The target is the Protein SlyX homolog from Pseudomonadota, or possibly one domain of it: MTDIPHVESRLTELETKLAFAEDLIDTLNQTVFRQQAQLDLLQDQLRMLHRLIQEASGVEGQGRNPREEIPPHY

The starting binder is a 94-residue minibinder: SPSPIEEKKAALRAIINRLLGESADIRAESDASLATNAKMLKELEEDKKKSDGELREKVEELMRRVKERVDGAKENYRRAASIARSLRKLMAQL

A model of the two together, with the target as the first chain:
């Protein structure tokens, strides 16, 4: 037969351990959410870089002559 | 001294390198989180064996929350890797 005070001590230890685990889980969840925000910002910066580099490529493709700015659509 | 075009390209390369560093840091942090989550899940599985009633229900709830964080960390790693690949493609265009 298990001593009642010994059983209560083990339950208290487990409850304390779970409280620490829950706090750590909350902290790690905040890390995941912070990373998601960082990734959203990185994605926006990647999109901006794509646009800037494509604009530079298009300008170089047209050459330097200002008269060549007129598209052939007319 | 470099031309204005070469100065602009150098600035863009510097930005891309910085963002590559940020993506690498996120991947490393996600890997560390996955290791922590794996350890926590193993400990919670042992705690489940020592528990019943409401205490076991709490352990099972925490296990579900750890598994959700594993999914989140994996997705963050994948997104960071994808961004890094796109950044390297842009670097090659410069």
């Amino acid at each position: 037969m298990t001593d009642i005070p010994h059983v209560e001590s083990r339950l208290t230890e487990l409850e304390t351990k779970l409280a620490f685990a829950e706090d750590l889980i909350d902290t790690l969840n905040q890390t995941v959410f912070r990373q998601q925000a960082q990734l959203d910002l990185l994605q926006d910066q990647l999109r901006m870089l794509h646009r800037l580099i494509q604009e530079a490529s298009g300008v170089e493709g047209q050459g330097r002559n200002p008269r060549e700015e007129i598209p052939p659509h007319y | 001294s470099p031309s204005p075009i070469e100065e602009k390209k150098a600035a863009l390369r510097a930005i891309i390198n910085r963002l590559l560093g940020e993506s690498a840091d996120i991947r490393a942090e996600s890997d560390a989180s996955l290791a922590t989550n794996a350890k926590m899940l193993k400990e919670l599985e042992e705690d489940k064996k020592k528990s019943d009633g409401e205490l076991r229900e709490k352990v099972e709830e925490l296990m579900r929350r750890v598994k959700e964080r594993v999914d989140g960390a994996k997705e963050n790693y994948r997104r960071a890797a994808s961004i890094a690949r796109s950044l390297r493609k842009l670097m090659a265009q410069l």

The site is a long helical surface on the target. A hydrophobic stripe runs from Leu14 and Leu18 through Ile25, Leu28, Leu39 and Leu42 to Leu46, Leu49 and Ile53. Polar residues lie along it, including Lys17, Glu22, Asp26, Asn29, Arg34, Gln35 and Asp40. The binder lays two helices against this surface, covering the stripe mostly with nonpolar side chains and meeting the polar groups with salt bridges and hydrogen bonds.

All structures and effects on binding here are computed from a model of the interface, not measured. Each mutant is compared with the baseline, the best design up to that point, and all edits are to the binder.

## Mutant 1: I26N and S86L

With I26N and S86L adopted, the binder is predicted to hold the target more loosely, so the baseline stays. Asn26 sits against target Gln35 and Leu39, as Ile26 did, and Leu86 takes over from Ser86 against target Leu46. Farther away, binder Leu55 loses target Leu18. A polar amide is plausibly a poorer cover for Leu39 than isoleucine, but the contacts change little and neither edit is tested alone.

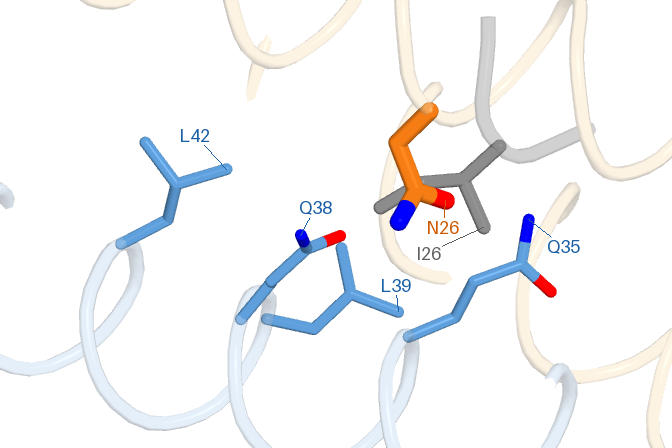
I26N beside target Gln35, Gln38, Leu39 and Leu42, with the old side chain gray, the new one orange and target residues blue. Only one of the repeated predictions is pictured each time, with dashes for its possible hydrogen bonds; the description keeps to bonds found in a majority of the models.

## Mutant 2: E22S and E29L

The E22S and E29L changes seem to hurt predicted binding badly, and are dropped. In the baseline, binder Glu22 rests on target Leu42, while binder Glu29 lies against target Thr31, forms a salt bridge with Arg34 and hydrogen-bonds to Gln35. The mutant cannot be placed reliably on the target, so its contacts are unknown. Leucine can supply neither polar interaction, and serine has little reach toward Leu42. Either loss could be responsible.

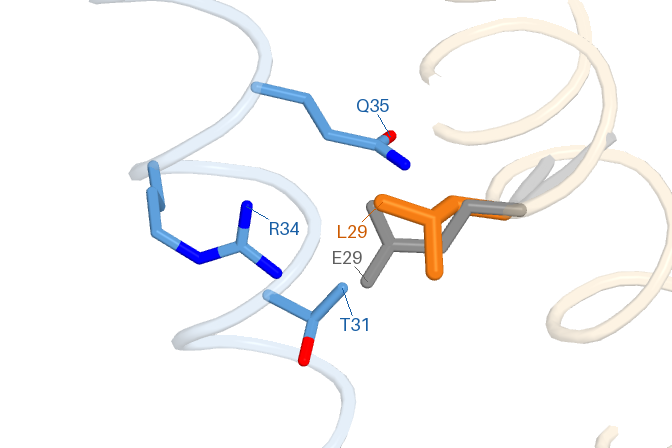
E29L laid onto the earlier design's pose, near target Thr31, Arg34 and Gln35.

## Mutant 3: K8F and Q93M

When K8F and Q93M are applied, the modelled hold on the target should strengthen, and this mutant becomes the baseline. Lys8, early in the first helix, had no consistent partner, whereas Phe8 grazes target Leu52 and Ala56. Near the binder's other end, Gln93 only brushed target Ile53 and Gln54, while Met93 settles onto Ile53. Both edits bring nonpolar surface to the same end of the stripe, which may explain their joint gain.

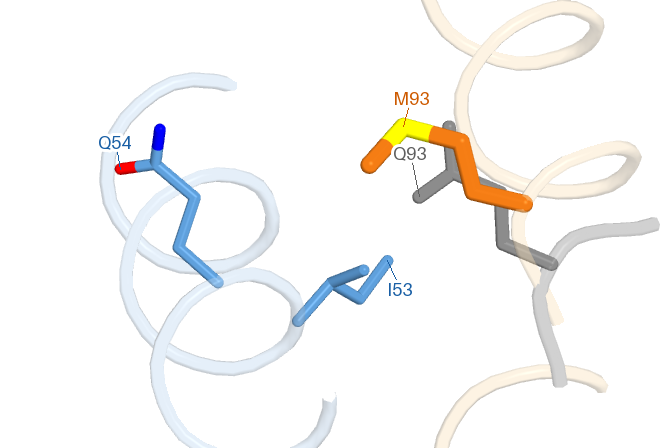
Q93M beside target Ile53 and Gln54.

## Mutant 4: I26V and R79H

For I26V with R79H, predicted affinity falls below the baseline, and neither edit is kept. The shorter Val26 loses target Leu39 and hardly reaches Gln35. Arg79, in the second helix, lay across target Leu39 and paired with Asp40, but His79 makes no lasting contact. The binder also shifts, and its Met40 loses target Ala21. Uncovering Leu39 from both helices at once is a likely cause.

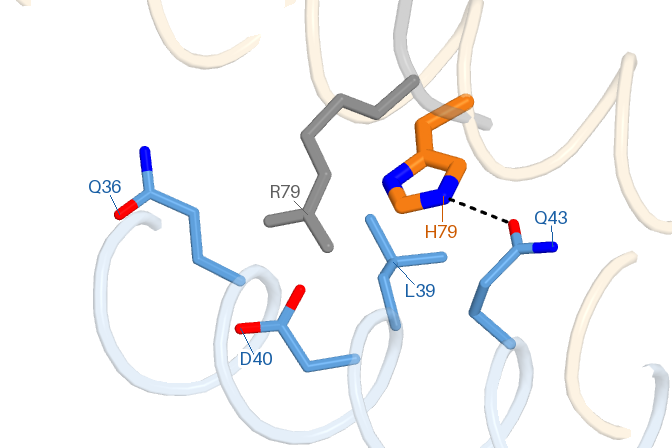
R79H near target Gln36, Leu39, Asp40 and Gln43.

## Mutant 5: M40L and R65Y

The M40L and R65Y mutant shows essentially unchanged predicted binding, so the baseline stands. Leu40 covers target Ala21, Leu24 and Ile25, just as methionine did. Tyr65 keeps arginine's contact with target Ile25 but gives up the salt bridges to Glu22 and Asp26. Binder Thr36 and Asn76 add packing on target Leu24 and Gln35, respectively. The salt bridges appear dispensable, or the added packing offsets them.

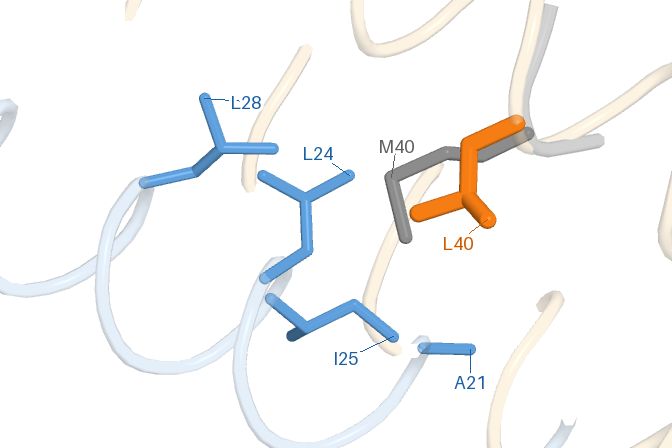
M40L among target Ala21, Leu24, Ile25 and Leu28.

## Mutant 6: S33N and R69V

Once S33N and R69V are in place, the binder is expected to bind more tightly, and both edits enter the baseline. Ser33, in the first helix, only skimmed target Leu28. Asn33 packs against it and hydrogen-bonds to its backbone. On the second helix, Val69 gives up arginine's hydrogen bond to target Asn29 but stays against that residue and adds Leu28. Binder Thr36 gains target Leu24, while binder Ile83 loses target Gln43. Closing around Leu28 from both helices probably helps, though the credit cannot be divided.

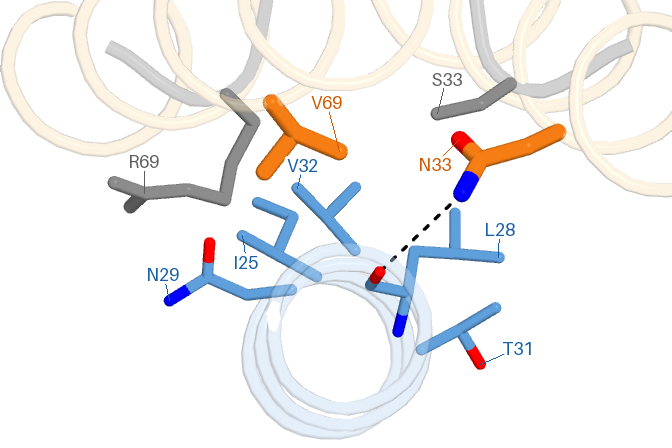
R69V and S33N around target Ile25, Leu28, Asn29, Thr31 and Val32.

## Mutant 7: L55N and V66A

L55N with V66A seems to do little to predicted binding, and is not carried forward. Leu55, at the start of the second helix, covered target Leu14 and Leu18, and Asn55 keeps only Leu14. Ala66 still meets target Ile25, as valine did, while binder Arg65 moves its packing from Ile25 to target Glu22. Binder Val59 and Leu62 may cover Leu18 well enough to absorb the loss.

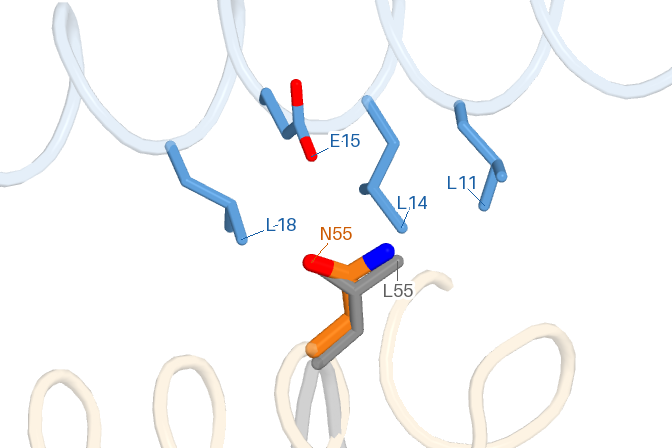
L55N near target Leu11, Leu14, Glu15 and Leu18.

## Mutant 8: L55N and E68A

With L55N and E68A applied, computed binding should persist much as it is, leaving the baseline in place. Asn55 again keeps target Leu14 and loses Leu18, and binder Arg65 makes the same move. Position 68 has no regular target contact as either glutamate or alanine. This strengthens the inference that position 55 can do without leucine.

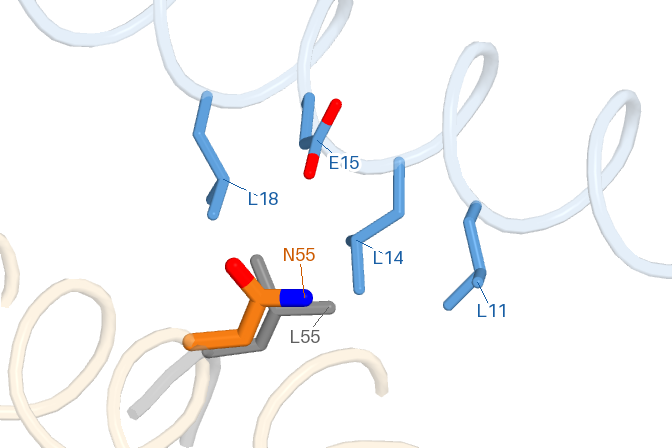
L55N, from the mutant that also carries E68A, near target Leu11, Leu14, Glu15 and Leu18.

## Mutant 9: D47L and V66A

For D47L with V66A, predicted affinity stays about level, and the edits are set aside. Asp47, late in the first helix, touched target Leu14 and formed a salt bridge with Lys17. Leu47 replaces these with packing on Lys17, presumably along its hydrocarbon stem. Ala66 again retains target Ile25, which binder Arg65 loses. A salt bridge near the end of the interface may be worth little because it competes with water.

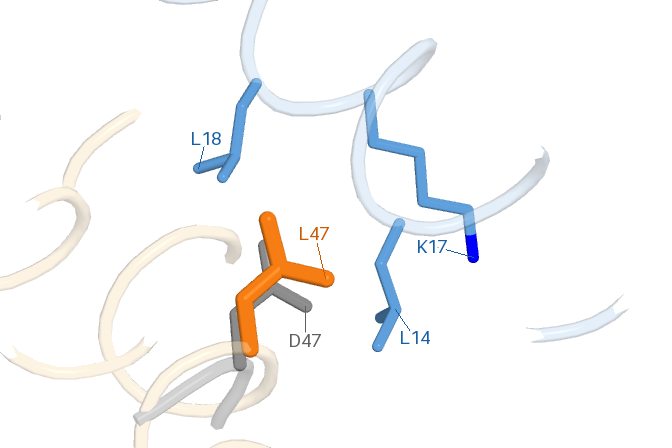
D47L beside target Leu14, Lys17 and Leu18.

## Mutant 10: L19A and M93Q

The L19A and M93Q mutant shows about the same predicted binding, and the baseline keeps Leu19 and Met93. Leu19 lay firmly on target Leu42 and Gln45, which Ala19 only grazes. Restoring Gln93 similarly loosens contact with target Ile53. The contacts do not explain why these losses cost so little. The result hints that Met93 is not solely responsible for the gain in mutant 3, although the surrounding sequence now differs.

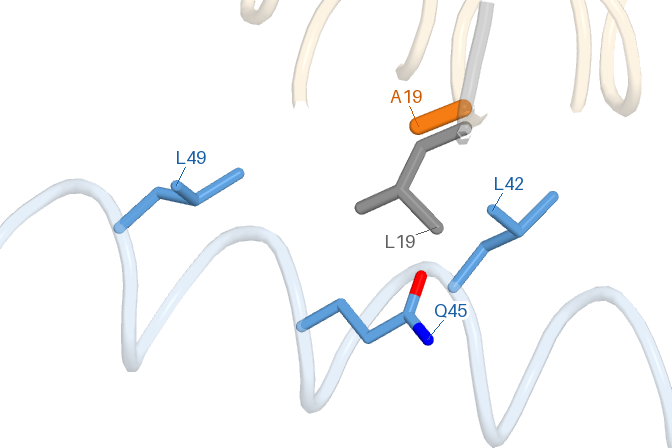
L19A near target Leu42, Gln45 and Leu49.

## Mutant 11: I5L and L19A

With I5L and L19A adopted, the binder is predicted to bind much as before, so the baseline is unchanged. Leu5, near the binder's N-terminus, rests on target Glu60, which Ile5 scarcely reached. Ala19 again makes only slight contact with target Leu42 and Gln45. Its tolerance alongside different edits suggests that bulk at position 19 is optional.

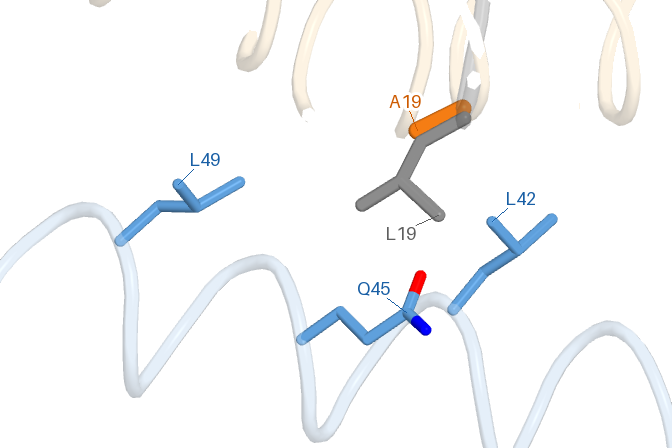
L19A, from the mutant that also carries I5L, near target Leu42, Gln45 and Leu49.

## Mutant 12: S23P and D47N

S23P and D47N seem to leave predicted binding alone, and neither is retained. Pro23 brushes target Leu42 as serine did, although proline usually strains a helix. Asn47 keeps target Leu14 but loses the salt bridge to Lys17, again suggesting that the charge is optional. Elsewhere, binder Ile5 and Phe8 settle onto target Ala56 and Leu52, respectively, while binder Glu6 comes close to the like-charged target Glu60. These small changes may cancel.

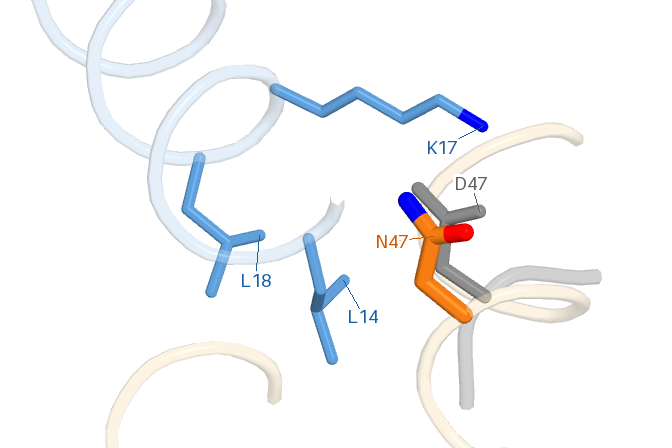
D47N beside target Leu14, Lys17 and Leu18.

## Mutant 13: I15Y and M40L

When I15Y and M40L are applied, the modelled interaction should hold roughly steady, and the baseline remains. Tyr15 preserves isoleucine's packing on target Leu49 and adds a hydrogen bond to Gln45. Leu40 keeps target Ala21 and Ile25, but this time misses Leu24. The new hydrogen bond brings no evident net gain, perhaps because Gln45 is already well served by water.

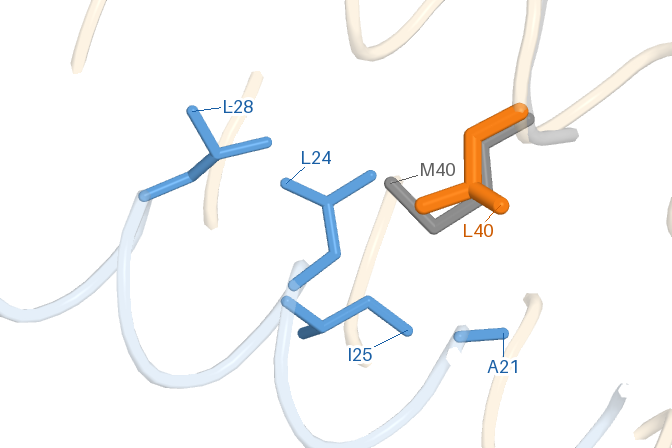
M40L, from the mutant that also carries I15Y, among target Ala21, Leu24, Ile25 and Leu28.

## Mutant 14: K9N and S51Y

For K9N with S51Y, predicted affinity is close to that of the baseline, which stays. Asn9 loses lysine's salt bridge to target Glu60 and finds no other partner. In the loop between the binder's helices, Tyr51 lies on target Leu14, which serine hardly touched. Binder Leu12 also gains target Ile53. The added packing may balance the lost charge pair, or both may matter little this far out.

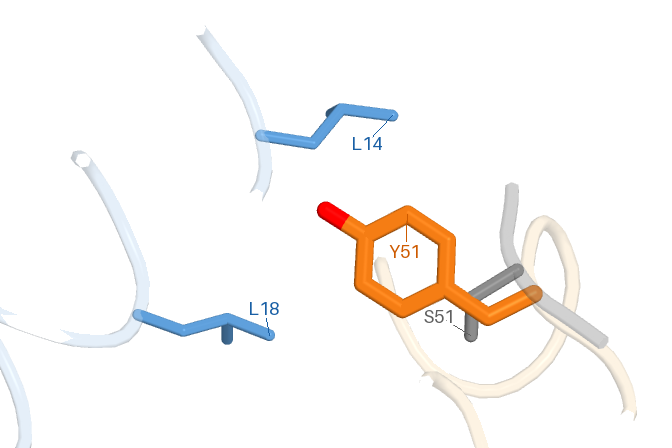
S51Y beside target Leu14 and Leu18.

## Mutant 15: R18E and R65W

The R18E and R65W mutant shows no clear change in predicted binding and is not taken up. Binder position 18 has no stable target contact with either charge. Trp65 lies on target Ile25 and Asp26, without arginine's salt bridges to Glu22 and Asp26. As with tyrosine earlier, an aromatic ring seems an adequate substitute here.

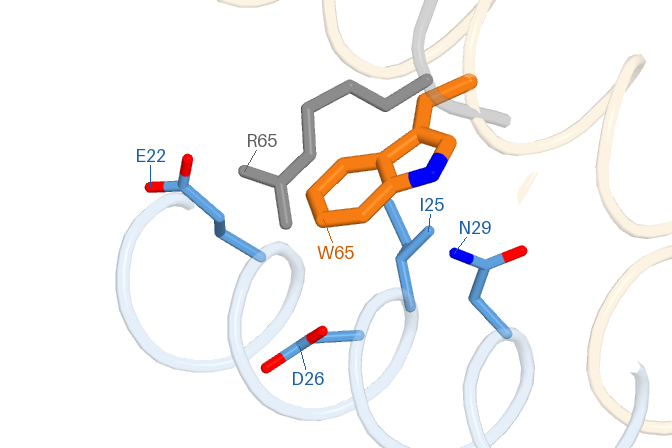
R65W near target Glu22, Ile25, Asp26 and Asn29.

## Mutant 16: L62A and R79Q

Once L62A and R79Q are made, the binder is expected to bind about as before, and the baseline stands. Leu62 covered target Leu18, Glu22 and Ile25, whereas Ala62 only skims Leu18 and Ile25. Binder Lys58 and Arg65 lose their salt bridges to target Glu22, and binder Lys50 gains target Leu14. The contacts do not explain such tolerance. Gln79 loses target Asp40 but, unlike histidine, stays on Leu39, suggesting that this packing matters more than the charge.

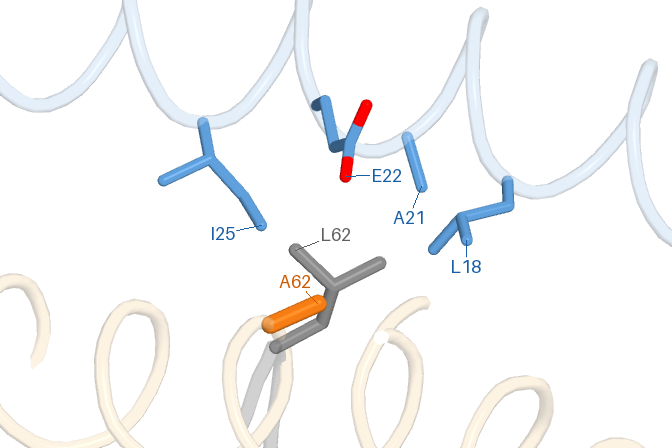
L62A near target Leu18, Ala21, Glu22 and Ile25.

## The final design

The best design overall is mutant 6, which carries K8F, S33N, R69V and Q93M. It is predicted to bind far better than the starting binder, with a confidently modelled interface.

Its sequence is: SPSPIEEFKAALRAIINRLLGESADIRAESDANLATNAKMLKELEEDKKKSDGELREKVEELMRRVKEVVDGAKENYRRAASIARSLRKLMAML

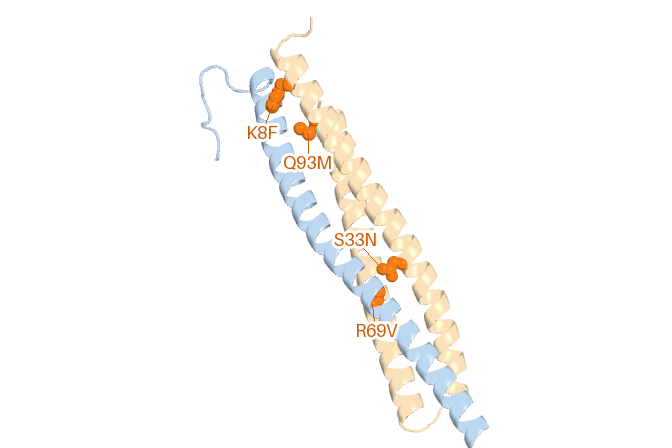
The whole final complex, with the target pale blue, the binder pale orange and side chains that differ from the start as orange spheres.

## What the target wants

The predictions favor close coverage of the middle of the hydrophobic stripe. Around target Leu28, they prefer binder Asn33, which can bond to the backbone, together with a compact nonpolar Val69. Near target Leu52, Ile53 and Ala56, they favor the nonpolar pair Phe8 and Met93, though methionine may be optional. At target Leu39, they favor binder Ile26 and a side chain at 79 long enough to reach it, such as arginine or glutamine. Binder Glu29, facing target Arg34 and Gln35, and binder Glu22, on target Leu42, are best kept. All of this rests on paired edits.

The models are more permissive elsewhere. Binder position 40 accepts methionine or leucine, 15 and 65 accept aromatics, 19, 62 and 66 tolerate alanine, and 55 tolerates asparagine. Salt bridges from binder positions 9, 47, 65 and 79 each appear expendable. Binder Asn76, Ile83, Leu87 and Leu90 make lasting contacts but remain untested.

The predictions argue against shrinking binder Ile26 or making it polar, against uncovering target Leu39 from both sides, and most strongly against replacing binder Glu22 and Glu29 together.